Side-chain swaps in a nanobody against a BRCT domain-containing protein

The target is a BRCT domain-containing protein from Pseudomonadota: MTKSYLLVFSDKTGTKDEVKLALNKMTKVKTWRTDMPNCFYVISDNSAQELYEEFTSIRGTSGRFLFAETASNRQGLLPSDTWYLLKNKKLKSKET

The starting nanobody, numbered sequentially like the target: QVQLQESGGGLVQAGGSLRLSCAASGSTSGITFMGWYRQAPGKQRELLASITSLGIINYADSVKDRFTISRDNAKNTVYLQINSLKPEDTAVYYCNSAKTGGTGDPTTYWGQGTQVTVSS

Co-folded model of the target and the binder:
Amino acid sequence: MTKSYLLVFSDKTGTKDEVKLALNKMTKVKTWRTDMPNCFYVISDNSAQELYEEFTSIRGTSGRFLFAETASNRQGLLPSDTWYLLKNKKLKSKET
Amino acid sequence: QVQLQESGGGLVQAGGSLRLSCAASGSTSGITFMGWYRQAPGKQRELLASITSLGIINYADSVKDRFTISRDNAKNTVYLQINSLKPEDTAVYYCNSAKTGGTGDPTTYWGQGTQVTVSS
Repeated sequence: MTKSYLLVFSDKTGTKDEVKLALNKMTKVKTWRTDMPNCFYVISDNSAQELYEEFTSIRGTSGRFLFAETASNRQGLLPSDTWYLLKNKKLKSKET
Repeated sequence: QVQLQESGGGLVQAGGSLRLSCAASGSTSGITFMGWYRQAPGKQRELLASITSLGIINYADSVKDRFTISRDNAKNTVYLQINSLKPEDTAVYYCNSAKTGGTGDPTTYWGQGTQVTVSS
């Protein structure tokens, strides 16, 4: 079952670009978006434990981070493309 | 309460090899990560190799062809074989472990480090 996650992380875990590279290397990540510092939205078929283990293997333990699954009980002020990702668990198709 | 003891460092000539060991003792159940870092003077600590409880192994690109991590679960020991050593590999090498935070145990653990010096 495909799930949406928040990934929040400390500065010692990595820069935003280093975390982007790590997520792109992860076999357990289907796609992601980011709209704010130190936070990614991550789509995966895997558990938080499996994501934690793969992410830790790449970024190590010098910083803190949390993968937390989001459910329908969530609300905020976010771009429409991020809401699409959270609701549909895939990136929005572009049509003009 | 995990204690990590590194060994196997020393002085070696360029092109040589060393095998570093990290023995874990204390409350070792629940460890999810074992890894090797190094830090040269004036540089930041760099993750070199890691092995997780699910068996995921990762290497930094700078060392992936020369370094090999392995684990002996019976001895609670992780090894780093470091081959084809260069003067640029001179650093203090640190063992590191972590338990998952999901149990309420708030822990990463570091060894005291072992010096590796590569002469030209």

Every structure here is a computed model, and every binding outcome is a prediction from such models, not a measurement.

In the model, does I56E, in the nanobody's CDR2 loop, tighten or loosen the complex? It loosens it. A greasy side chain becomes an acidic one, but neither version settles into a dependable position on the target, so contacts cannot explain the difference. The starting design remains the running best.

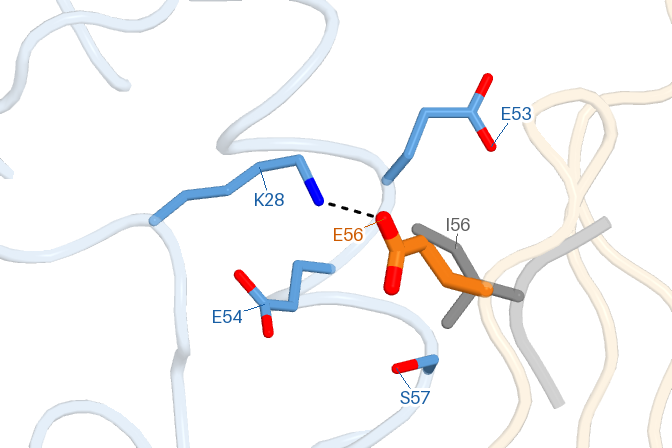
I56E near target K28, E53, E54 and S57, with the old side chain gray, the new one orange and target residues blue. In every panel, a dashed line is a polar contact in that particular model; some don't hold up in repeat predictions, and the text doesn't count them.

Would S50R+S53A+L54G+A98L be preferred over the running best? No, it is predicted to bind worse. Three swaps fall in CDR2 and one in CDR3. The model again cannot place the binder with confidence, and no single swap can be blamed.

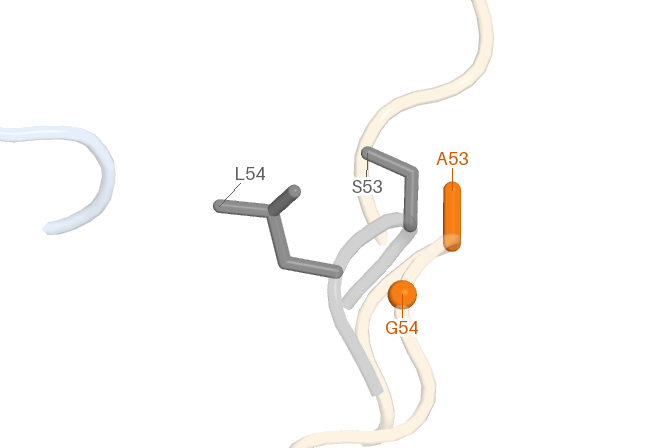
L54G and S53A, with the old binder laid onto the new pose and no target residue close enough to draw.

Is I56F a predicted gain, a loss or neutral? A large gain, and it becomes the running best. The binder now has a definite seat, with F56 lying against target K28 and the helical E50, E53 and E54. Why put a ring among charged residues? Lysine and glutamate have hydrocarbon stems, which a broad, flat side chain can plausibly cover while leaving their tips in water.

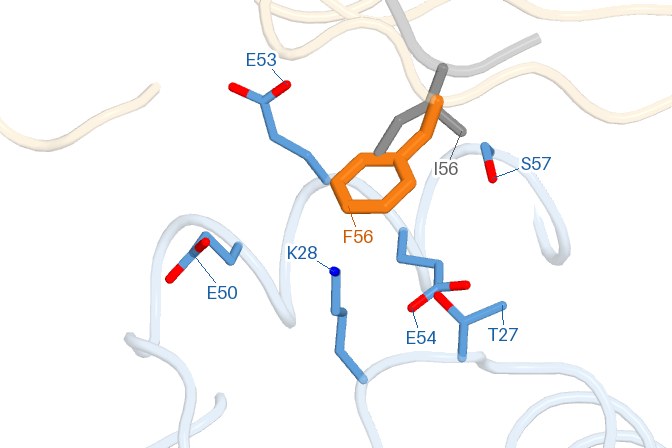
I56F with target K28, E50, E53 and E54.

Does F56I+T100S+T107V+T108Q tighten or loosen the modelled complex? It loosens it greatly, and the binder's placement becomes uncertain. Besides removing the ring, it alters CDR3, where T100 rested against target Y52, T108 met target T61, and T107 had no lasting partner. The return to isoleucine is the likeliest cause, since that swap alone restores the starting design.

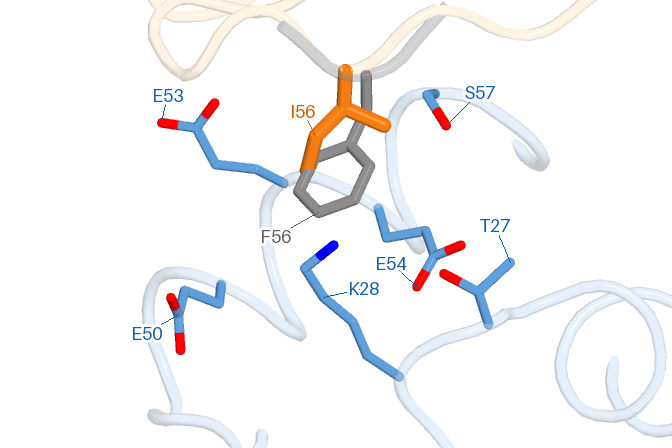
F56I with target K28, E50, E53 and E54.

Would the model favor S50P+T52S+S53R+F56A over the running best? No, predicted binding is far worse, with no reliable docking. Binder S50 had hydrogen-bonded to the backbone of target S57, while binder T52 and S53 both bonded to target E53. Proline lacks the hydroxyl, arginine is much bulkier than serine, and alanine leaves almost nothing of F56. Any of these could contribute.

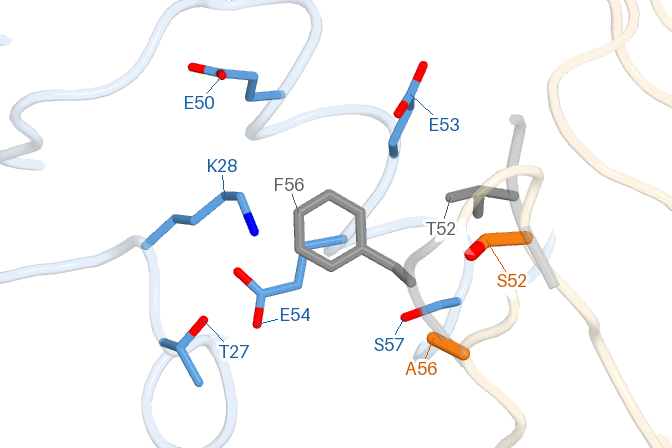
F56A and T52S with target K28, E50, E53, E54 and S57.

What about F56S alone: gain, loss or neutral? A large predicted loss. With the neighboring hydrogen-bonding residues all intact, the binder still loses its defined position. Serine is presumably too small to span target K28 and the three glutamates, and its polarity does not compensate.

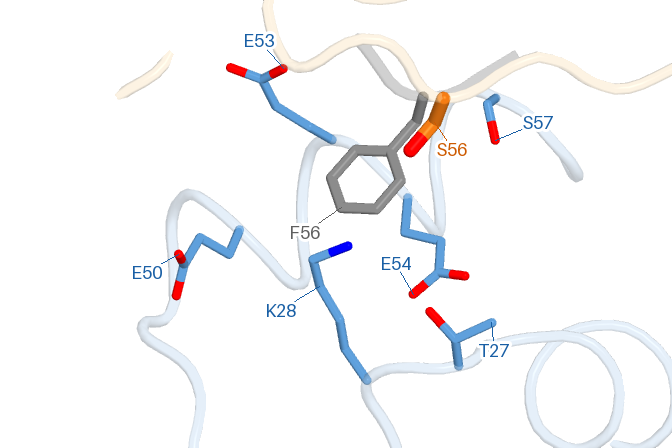
F56S with target K28, E50, E53 and E54.

Is the modelled complex tighter or looser with T28I+F56I+T100S+T103S? Looser, though the binder stays docked. I56 reaches target E53 and E54 but misses K28 and E50, and binder L54 slips off target Q49. Binder S100 keeps the contact with target Y52, while positions 28 and 103 hold nothing before or after. Isoleucine's smaller footprint is a reasonable explanation, though four things change at once.

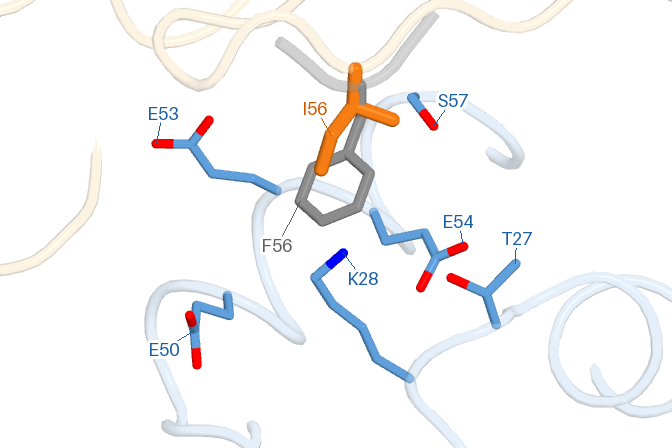
F56I with target K28, E50, E53 and E54.

Would T32N+T52V+F56I+A98L be preferred for engaging the target? No, it is expected to bind far worse, and no clear pose emerges. T32, in CDR1, had hydrogen-bonded to target Y52, and binder A98 had only grazed target Y52 and T61. Valine at binder position 52 mimics threonine's shape but cannot bond to target E53. With the F56 ring also gone, the causes cannot be separated.

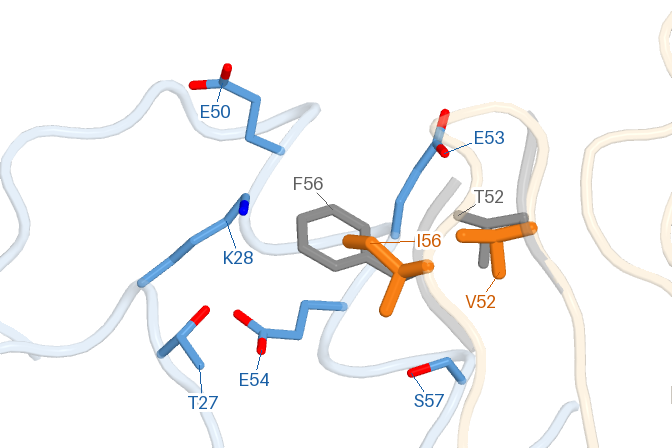
F56I and T52V with target K28, E50, E53, E54 and S57.

Does T108V, in CDR3, count as a gain, a loss or neutral? A predicted gain, and it joins F56 in the running best. Both side chains lean on T61, in a target loop, and binder T100 now loses touch with target Y52. Replacing a hydroxyl with a methyl may suit a contact that involved no hydrogen bond, but the partners alone do not explain the improvement.

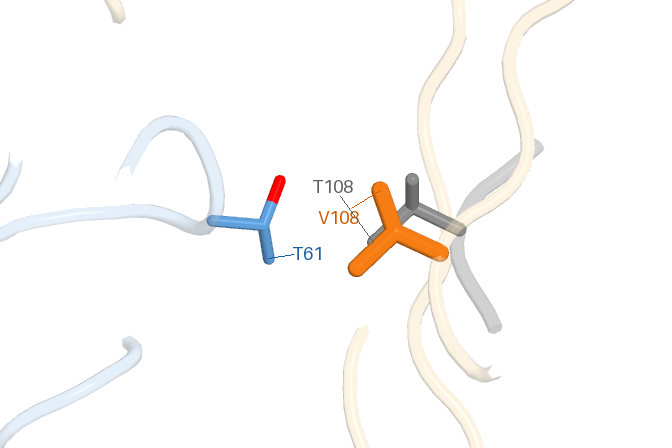
T108V with target T61.

Does F33I+T52P+L54Q+F56Y tighten or loosen the computed complex? It loosens it sharply, leaving the binder without a trustworthy position. F33, in CDR1, had covered target T56, S57, G60 and T61, and L54 had lain along target Q49, E50 and E53. One ring is removed, a leucine turns polar, and proline deletes a hydroxyl that bonded to target E53. In such company, tyrosine at binder position 56 cannot be judged.

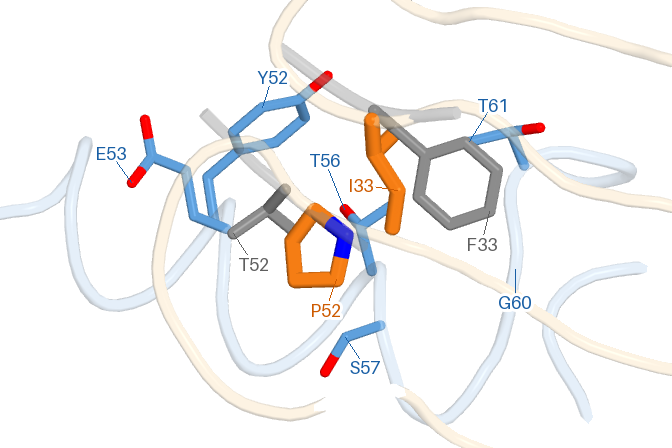
F33I and T52P with target Y52, E53, T56, S57, G60 and T61.

Would L54I, in CDR2, be preferred over the running best? No, its predicted binding is far worse. Isoleucine keeps the backbone hydrogen bond to target E53 and still touches E50 and E53, but no longer reaches Q49. These side chains are isomers, so shape seems to matter: branching next to the backbone may fit this stretch of target helix poorly.

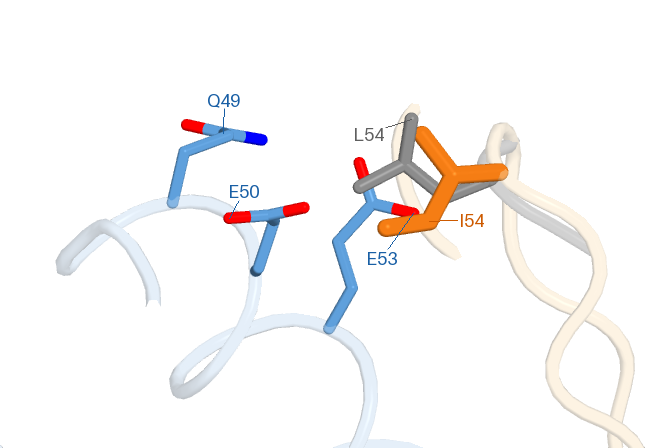
L54I with target Q49, E50 and E53.

Is T32K+T52R+F56L+N58M a gain, a loss or neutral in the model? A large loss, with the docking now indeterminate. Binder N58 had hydrogen-bonded to target K25 and the S57 backbone while nestling against S57 and I58, and methionine cannot reproduce those bonds. The F56 ring and the threonines that bonded to target Y52 and E53 also go. Adding positive charge for an acidic helix does not rescue this combination.

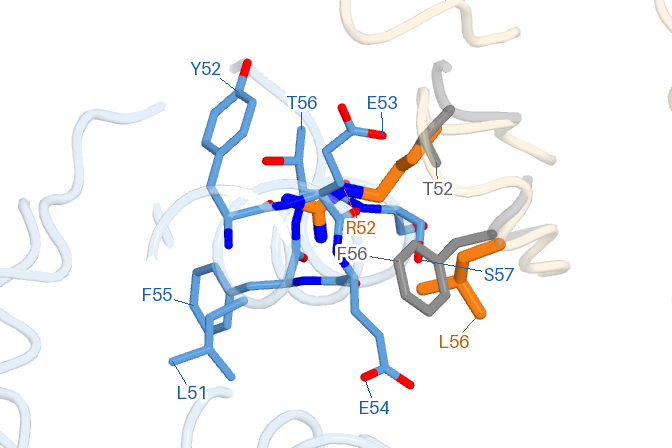
T52R and F56L, with the variant laid onto the earlier design's pose beside target residues including Y52, E53, E54 and S57.

Does F33Y+A98L+T100N+T103S make the modelled complex tighter or looser? Tighter, and all four swaps are carried forward. Y33 covers the same target residues as F33. L98 presses against target T61, where alanine only brushed T61 and Y52, and binder positions 100 and 103 still have no regular partner. Binder T32 no longer leans on target Y52, though their hydrogen bond stays, and binder Y37 loses its bond to the T61 backbone. Fuller packing by leucine may help, but no swap is isolated, and A98L also appeared in two losing variants.

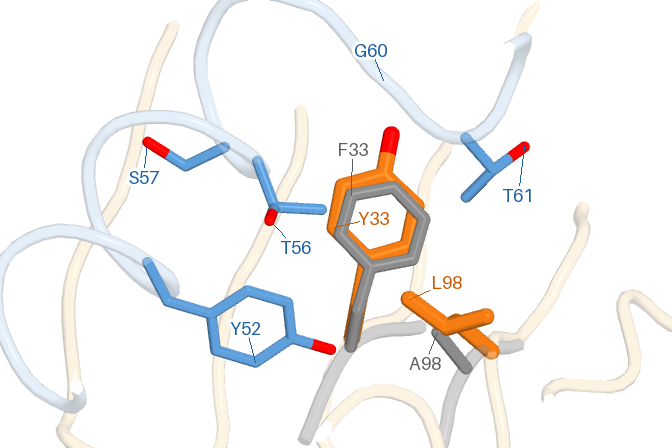
F33Y and A98L with target Y52, T56, S57, G60 and T61.

Would the model prefer T28V+Y33F+F56I+G101E to the running best? No, it predicts far weaker binding. Binder position 33 keeps its partners and 28 still has none, while E101 gives up glycine's faint touch on target Y52. Binder T32 settles back against Y52. Once more, I56 misses target K28 and E50, and L54 leaves Q49. That repetition points to the missing ring, without clearing the other swaps.

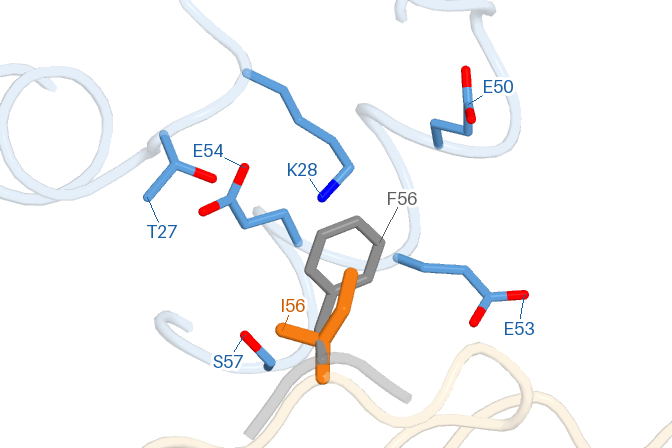
F56I with target K28, E50, E53 and E54.

Is L98Y, in CDR3, a predicted gain, a loss or neutral? A large loss. Tyrosine keeps target T61 and adds target Y52, and binder T32 also regains its packing against Y52. So more contacts need not mean a better fit. The ring may be too bulky here, though the contacts themselves do not show why it loses.

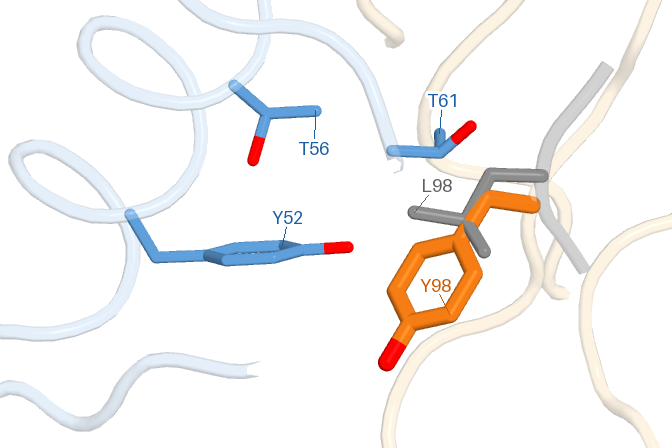
L98Y with target Y52, T56 and T61.

In the model, does L98I tighten or loosen the complex? It loosens it, though less than tyrosine does. Isoleucine meets target T61 just as leucine does, and binder T32 again rests against target Y52. No lost partner accounts for the result; leucine's branch point may simply fit better.

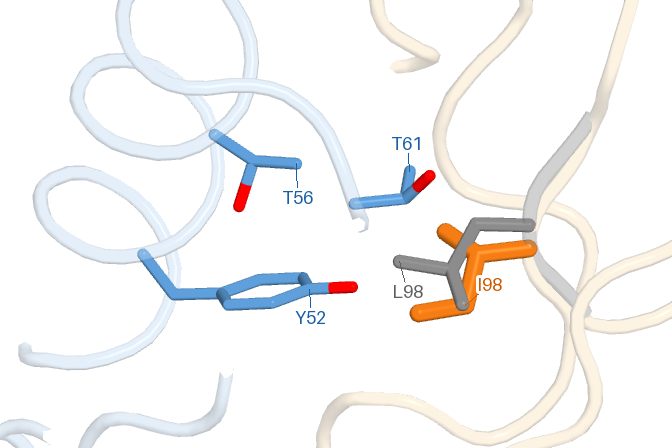
L98I with target Y52, T56 and T61.

The best design overall carries F33Y+I56F+A98L+T100N+T103S+T108V. It is predicted to bind far better than the start, with moderate confidence in its interface: QVQLQESGGGLVQAGGSLRLSCAASGSTSGITYMGWYRQAPGKQRELLASITSLGFINYADSVKDRFTISRDNAKNTVYLQINSLKPEDTAVYYCNSLKNGGSGDPTVYWGQGTQVTVSS

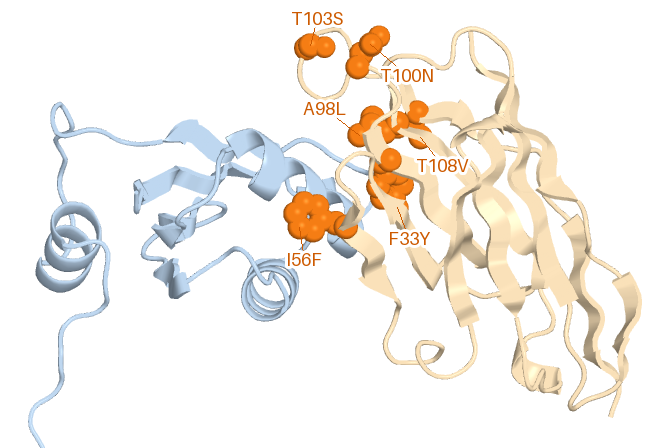
The final complex, with the target pale blue, the binder pale orange and side chains that differ from the start as orange spheres.

What, then, does this target want? The predictions favor a binder whose CDR2 lies along the helix bearing target Q49 to I58. The clearest preferences are phenylalanine at binder position 56, spanning target K28, E50, E53 and E54, and leucine at binder position 54, reaching Q49. Around target T61, they favor leucine at binder position 98 and valine at 108. An aromatic residue at binder position 33 covers target T56, S57, G60 and T61, though it is never tested alone.

Small polar side chains supply most of the modelled hydrogen bonds: binder T52 and S53 to target E53, S50 and N58 to the target S57 backbone, N58 to target K25, T32 to target Y52, and N96 to target T61. The backbone of binder Y59 also holds target K25. Keeping these is prudent, although those that are swapped change only in groups.

On the binder, the predictions argue against serine, glutamate or isoleucine at 56, isoleucine at 54, and tyrosine or isoleucine at 98. Even on this charged surface, they favor nonpolar side chains of just the right shape, surrounded by short hydrogen-bonding ones.